# Redesigning a nanobody against a DUF1858 domain-containing protein

The target was a DUF1858 domain-containing protein from *Dysgonomonas*, possibly a single domain of it.

Target sequence: MDTQLDINLQTKVAEMLDHYPQLEEVLLELSPSFAKLKNPILRKTIARVATLKQISEIARLNPGELISSLRKKANLCPANTNTEESHKFLPQPEWVNEEIVIETFDVCPILNEGKSPMKQIIEKSQSLKAEQILKIVTPFVPVPIIDILKAKEYKYWSKSNNNLIETYIIKE

Starting nanobody, numbered sequentially like the target: QVQLVESGGGLVQPGGRLRLSCAASGFTFSKAFMQWYRQSPGTERELVAAISNDGLNTDYGDSVKGRFTISRDNAKTTVYLEMNSLKPEDTATYYCSAFVDWDDYWGRGTQVTVSS

Here is the predicted structure of the unmutated complex.
């Protein structure tokens, strides 16, 4: 599964279910009231304008737990609602160049297994040659990893993209 | 005692415009998703427009996109339908509907007739 509709509090219910039909089962497990979305009229009207935040309020569910359950079933990274506050990221430096990215490492499968990606990120960073970039994708700013890389004199830069954090790592 | 009272219907010439209003009471309006439906003789009721409780998301039936606009005023507990470029095909009874707390409520409708 390679295409990615993000699942967050602003995602429309109908759009999500059209893209990830398996999530209807998750909704029903969280609240029997979601069986009302089997009504075609409600599905074609309310679900097209209602966000996950709004439907969580109607169903009296914790919105964070709702999003986490839906993202897990859709095989997406765990959500981090603090990415909007991460708009403090520095402007893109000149050394960041997608053409020299030799690997994009997505840690979501590792995190979904309850494991730490730290060892693999360090090993991949240490394998970099001059003018090669490692790109890692995380659900939040990977502060412990950044601290280690700074101590080893790597350069890094992070940006927010589609509720994920992309960190570019280069060896001097 | 939920009440939805539609007004603003009437007879209008093709190409004309009308504004429908729906005054709501008996529930927390700011929690309600509001819709307009219409029904012509010999047809099933069809969605015209829908608007989310905070007013930020709207959707329209294909036959009215670009001509009709739904809006709401939460302070006046009223939802509106601006109808422009009216066609004889828009002739129908127009119903206001509210969805709140997994229940839907309906007004009694207002007649719109587009004829020369």

None of these binders was made or tested, and all structures and binding effects are predictions.

## Round 1: glutamine 35 to methionine, leucine 56 to glutamate, tryptophan 102 to phenylalanine

In the starting binder, Gln35 touched target Ile46, and Leu56 had no lasting contact. Trp102 lay against target Ser33, Phe34, Lys36, Ile55 and Ile58, with backbone hydrogen bonds involving Lys36 and Ile58.

Together, the replacements tightened predicted binding, and this design became the baseline. Met35 kept the Ile46 contact, plausibly suiting that nonpolar neighbor better, while Glu56 remained unengaged. Phe102 lost both hydrogen bonds and traded Ile55 for Ala59. No replacement could be credited individually.

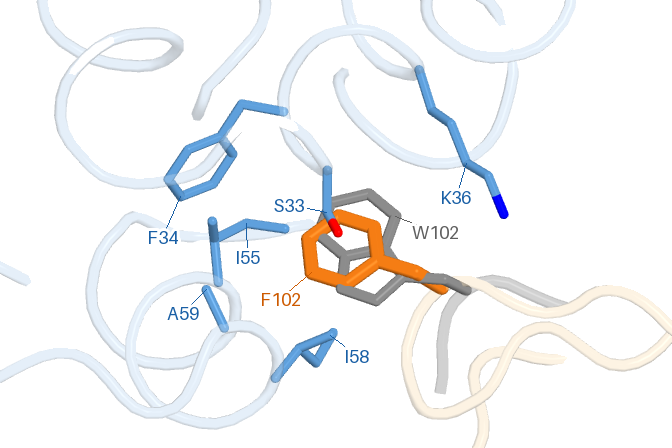
Tryptophan 102 (gray) to phenylalanine (orange), with target Ser33, Phe34, Lys36, Ile55, Ile58 and Ala59 in blue. Here and below, any dashes link polar atoms that lie close in one sampled model; the text goes by what most predictions agree on, which may be fewer bonds.

## Round 2: aspartate 59 to leucine

Binder Asp59, in CDR2, formed a salt bridge with target Arg48.

Predicted binding was essentially unchanged, and the baseline stayed. Leu59 rested against target Arg48 and Val49, while binder Asp103 gained a salt bridge to target Lys36. These contacts may have offset the lost charge pair.

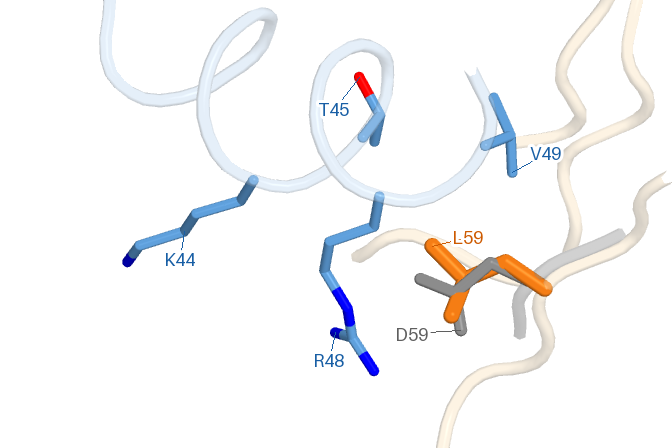
Aspartate 59 to leucine, near target Arg48 and Val49.

## Round 3: asparagine 53 to arginine, aspartate 54 to asparagine, phenylalanine 99 to tyrosine

Binder Asn53 and Asp54 both hydrogen-bonded to target Gln54. Phe99, in CDR3, touched target Leu42 and Ile46.

These replacements were expected to lower affinity sharply and were dropped. The binder could not be placed reliably, so contacts offered no explanation. Crowding around Gln54 and a hydroxyl among nonpolar residues were both possible causes.

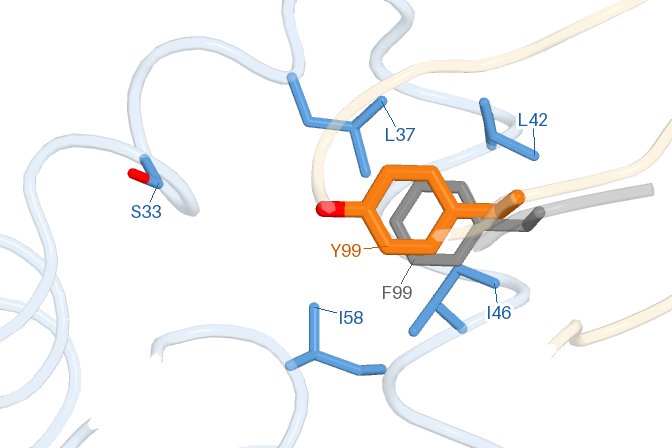
Phenylalanine 99 to tyrosine, near target Leu42 and Ile46.

## Round 4: aspartate 59 to arginine

The baseline still paired binder Asp59 with target Arg48.

With arginine there, computed affinity fell steeply, and the baseline was retained. Arg59 hydrogen-bonded to the backbone of target Lys44, and the bridge from binder Asp103 to target Lys36 reappeared. However, Arg59 sat close to Arg48, and repulsion between their positive charges probably outweighed both gains.

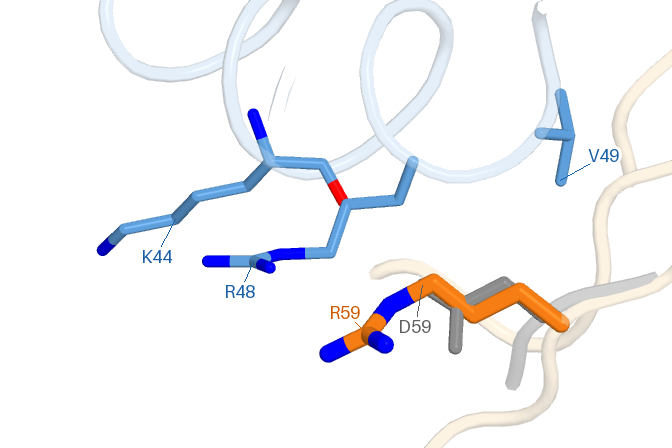
Aspartate 59 to arginine, near target Lys44, Arg48 and Val49.

## Round 5: asparagine 57 to phenylalanine

Binder Asn57, in CDR2, hydrogen-bonded to target Lys12 and touched Val49.

Engineered into the baseline, phenylalanine greatly loosened predicted binding and was discarded. The ring touched target Lys12 and Thr51 but lost Val49 and could not accept the hydrogen bond. A compact polar side chain apparently suited this spot better.

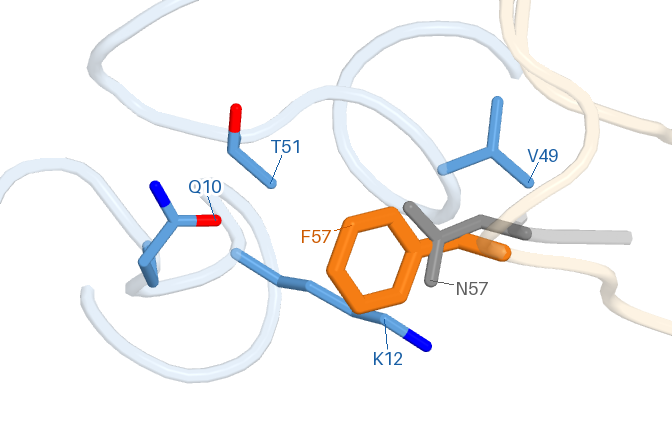
Asparagine 57 to phenylalanine, near target Lys12, Val49 and Thr51.

## Round 6: phenylalanine 33 to tyrosine, serine 52 to lysine, threonine 58 to leucine

Binder Phe33, in CDR1, nestled among target Ile46, Val49, Ala50, Gln54 and Ile58. Binder Ser52 grazed target Val49 and Gln54, and Thr58 grazed Val49.

Modelled binding was much reduced, leaving the baseline in place. No trustworthy complex emerged. All three side chains had grown, so crowding was plausible, but this round could not separate their effects.

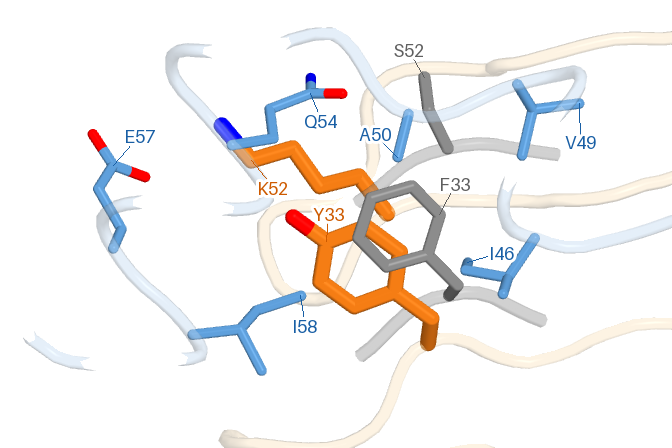
Phenylalanine 33 to tyrosine and serine 52 to lysine, near target Ile46, Val49, Ala50, Gln54 and Ile58.

## Round 7: phenylalanine 33 to tyrosine

This replacement added only a hydroxyl to the binder ring beside target Ile46, Val49, Ala50, Gln54 and Ile58.

It was expected to lower affinity severely and was not kept. Tyr33 lost Gln54 but retained the other contacts, and binder Phe102 gained target Leu37. The hydroxyl found no hydrogen-bond partner on the target, and burying it was probably costly. This replacement alone could have accounted for round 6.

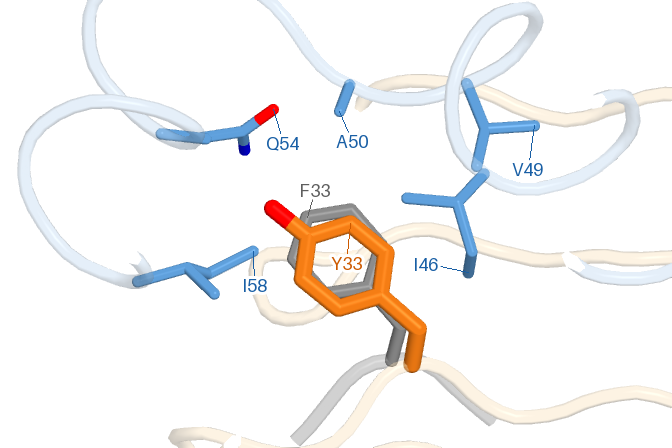
Phenylalanine 33 to tyrosine, near target Ile46, Val49, Ala50, Gln54 and Ile58.

## Round 8: serine 52 to histidine, aspartate 54 to serine, aspartate 101 to glutamate

Binder Ser52 brushed target Val49 and Gln54, binder Asp54 hydrogen-bonded to that glutamine, and Asp101 only skimmed target Ile58.

As a result of these replacements, predicted affinity decreased greatly, and the baseline stood. The binding arrangement was too uncertain to interpret. Histidine may have been too bulky, or serine too short to reach Gln54.

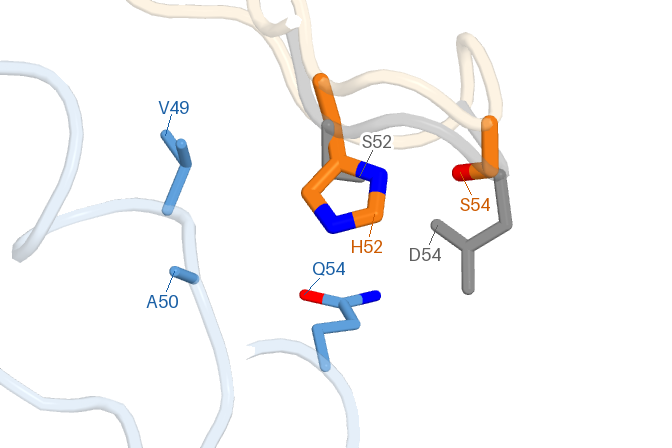
Serine 52 to histidine and aspartate 54 to serine, near target Val49, Ala50 and Gln54.

## Round 9: serine 52 to threonine, aspartate 59 to arginine, phenylalanine 99 to tyrosine

Binder Ser52 lightly touched target Val49 and Gln54, Asp59 paired with target Arg48, and Phe99 met target Leu42 and Ile46.

The combination markedly loosened modelled binding and was set aside. It yielded no dependable structure. Arg59 had been damaging alone in round 4, so little could be inferred about the other two replacements.

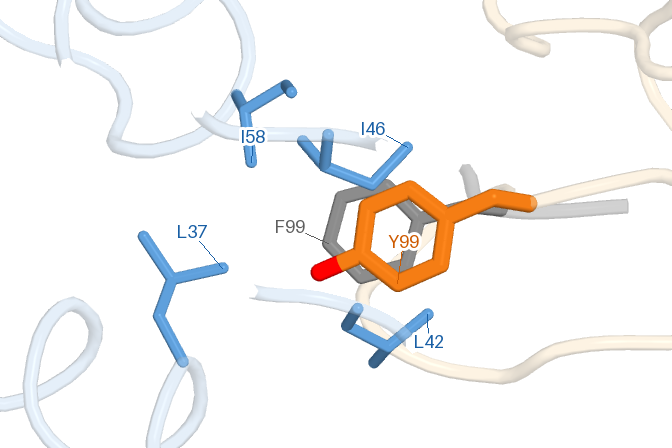
Phenylalanine 99 to tyrosine, near target Leu37, Leu42, Ile46 and Ile58.

## Round 10: asparagine 53 to valine

Binder Asn53 supplied one of the CDR2 hydrogen bonds to target Gln54.

Predicted binding stayed about the same, as did the baseline. Val53 leaned against Gln54 without bonding to it, suggesting that a small nonpolar contact could stand in for this hydrogen bond.

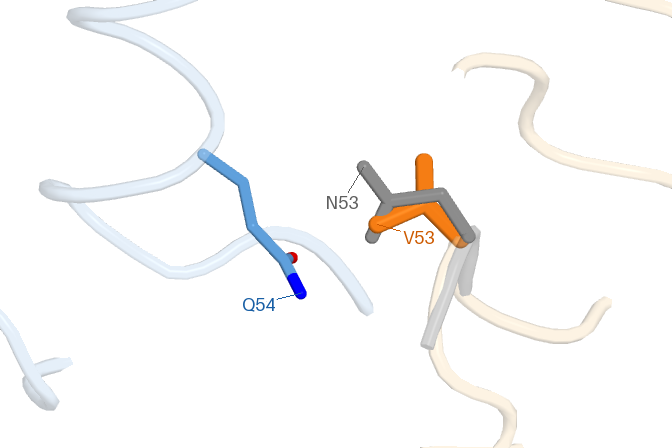
Asparagine 53 to valine, beside target Gln54.

## Round 11: alanine 50 to isoleucine, aspartate 59 to tryptophan, phenylalanine 102 to tryptophan

Binder Ala50 grazed target Thr45 and Val49, and Asp59 paired with target Arg48. Phe102 touched target Ser33, Phe34, Lys36, Ile58 and Ala59.

These replacements were expected to lower affinity and were not carried forward. Ile50 contacted Thr45 and Val49 more fully, while Trp59 lay against Arg48 without a salt bridge. Trp102 regained the backbone hydrogen bond to Lys36 but lost Phe34 and Ala59. Added bulk in CDR2 may have shifted the binder, although no cause was isolated.

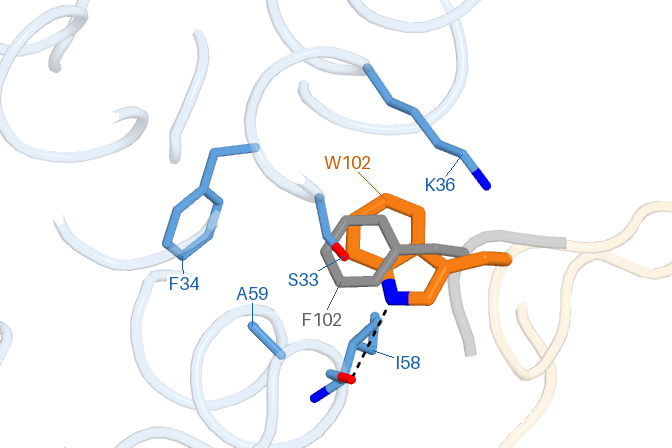
Phenylalanine 102 to tryptophan, near target Ser33, Phe34, Lys36, Ile58 and Ala59.

## Round 12: phenylalanine 99 to histidine

Binder Phe99 covered the nonpolar target residues Leu42 and Ile46.

With histidine, computed affinity dropped sharply, and the baseline remained. No reliable placement was found, but a smaller, polar ring probably suited this hydrophobic patch poorly. Both designs carrying the more polar Tyr99 had also fared badly, though alongside other replacements.

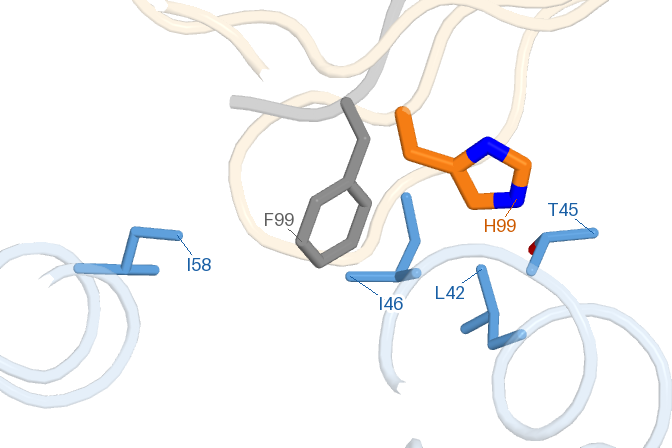
Phenylalanine 99 to histidine, near target Leu42, Thr45, Ile46 and Ile58.

## Round 13: phenylalanine 33 to isoleucine, asparagine 57 to aspartate, aspartate 101 to proline

Binder Phe33 occupied the patch around target Ile46 and Val49, Asn57 hydrogen-bonded to target Lys12, and Asp101 skimmed target Ile58.

Introduced together, the replacements greatly weakened predicted binding and were discarded. Without a credible complex, the cause remained open. Isoleucine may have underfilled the ring's space, or proline may have distorted CDR3.

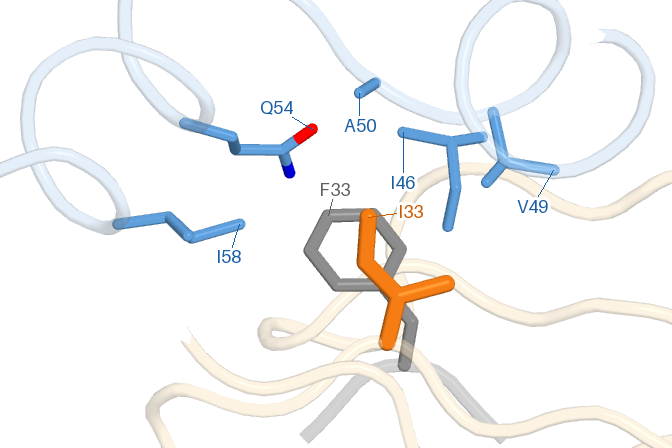
Phenylalanine 33 to isoleucine, near target Ile46, Val49, Ala50, Gln54 and Ile58.

## Round 14: asparagine 53 to valine, phenylalanine 102 to tryptophan, aspartate 104 to isoleucine

Binder Asn53 hydrogen-bonded to target Gln54, and Phe102 touched target Ser33, Phe34, Lys36, Ile58 and Ala59. Asp104 had no persistent contact.

Modelled binding improved, and all three replacements entered the baseline. Val53 rested on Gln54, and Trp102 kept the phenylalanine's contacts while hydrogen-bonding to the Ile58 backbone. Ile104 reached target Leu42, extending the hydrophobic interface. Since Val53 alone had been neutral, the gain likely involved CDR3, but neither replacement there was isolated.

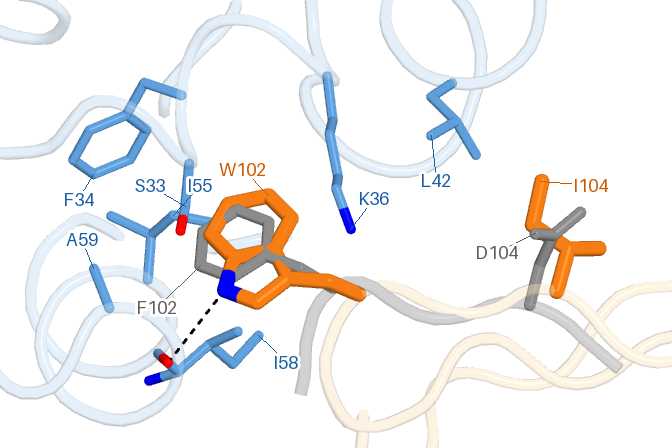
Phenylalanine 102 to tryptophan and aspartate 104 to isoleucine, near target Phe34, Lys36, Leu42 and Ile58.

## Round 15: aspartate 59 to glycine, aspartate 101 to glutamate, isoleucine 104 to leucine

In the new baseline, binder Asp59 paired with target Arg48, Asp101 grazed target Arg60, and Ile104 touched target Leu42.

This set was expected to lower affinity substantially and was dropped. Glu101 formed a salt bridge with Arg60, and Leu104 added target Ile41. Binder Met35 and Tyr37 gained target Thr45, and Tyr37 hydrogen-bonded to the Ile41 backbone. Gly59, however, lost Arg48 and only brushed target Val49. Removing that side chain may have outweighed the gains, though it was never tried alone.

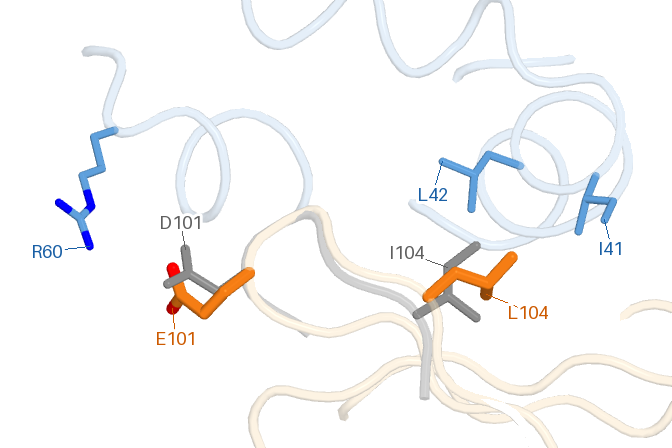
Isoleucine 104 to leucine and aspartate 101 to glutamate, near target Ile41, Leu42 and Arg60.

## Round 16: aspartate 59 to leucine

Binder Asp59 still formed its salt bridge with target Arg48, as before round 2, but the baseline now carried Val53, Trp102 and Ile104.

This time predicted affinity increased, and the replacement was kept. Leu59 again touched target Arg48 and Val49, while binder Trp102 gained target Ile55 and Ile104 gained target Ile41. The revised CDR3 may have let the binder settle more snugly, so that a previously neutral replacement became useful.

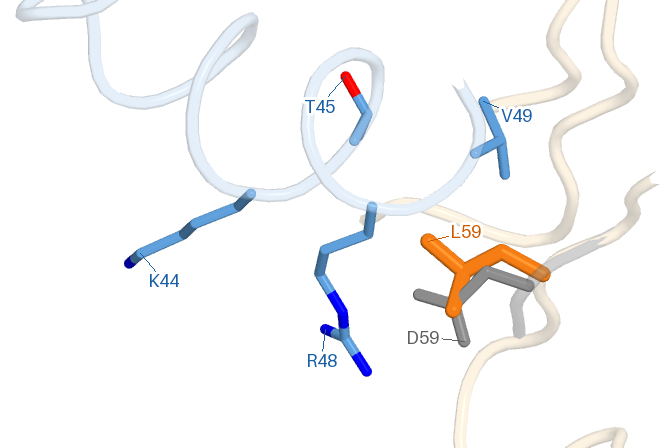
Aspartate 59 to leucine, near target Lys44, Thr45, Arg48 and Val49.

## The final design

The round 16 design was the best overall, with a confidently modelled interface and much stronger predicted binding than the starting nanobody. It carried Met35, Val53, Glu56, Leu59 and Ile104, with Trp102 restored.

Final sequence: QVQLVESGGGLVQPGGRLRLSCAASGFTFSKAFMMWYRQSPGTERELVAAISVDGENTLYGDSVKGRFTISRDNAKTTVYLEMNSLKPEDTATYYCSAFVDWDIYWGRGTQVTVSS

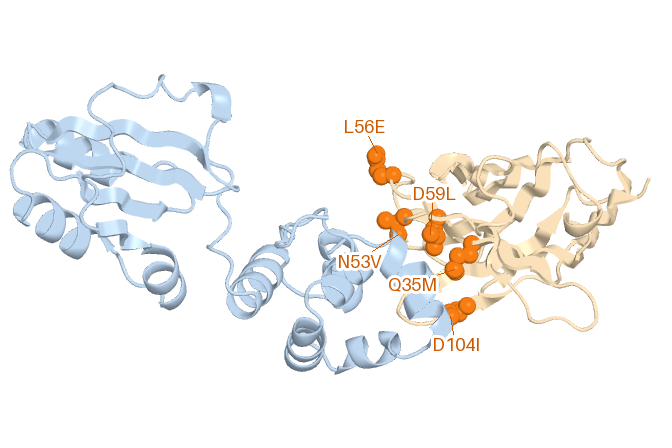
The final complex, with the target pale blue, the binder pale orange and side chains differing from the start as orange spheres.

## What this target wants from a binder

The predictions favored hydrophobic coverage of the target's helical face. Binder positions 33 and 99 did best as phenylalanine, flanking target Ile46, with Met35 alongside. Trp102 spanned the patch around target Phe34, Ile55 and Ile58, although phenylalanine was also accommodated. Ile104 covered target Ile41 and Leu42, and framework Leu47 and Trp106 met target Thr45 and Ile41, respectively.

In CDR2, the favored design kept hydrogen bonds from Asn57 to target Lys12 and from Asp54 to target Gln54, though the latter was never probed alone. Position 53 accepted valine. Leucine at 59, against target Arg48 and Val49, matched or surpassed the salt bridge, depending on the surrounding sequence.

The clearest things to avoid were more polar rings at 33 or 99, phenylalanine at 57, and positive charge at 59. Larger residues at 52 and glycine at 59 were also suspect, but appeared only in combinations.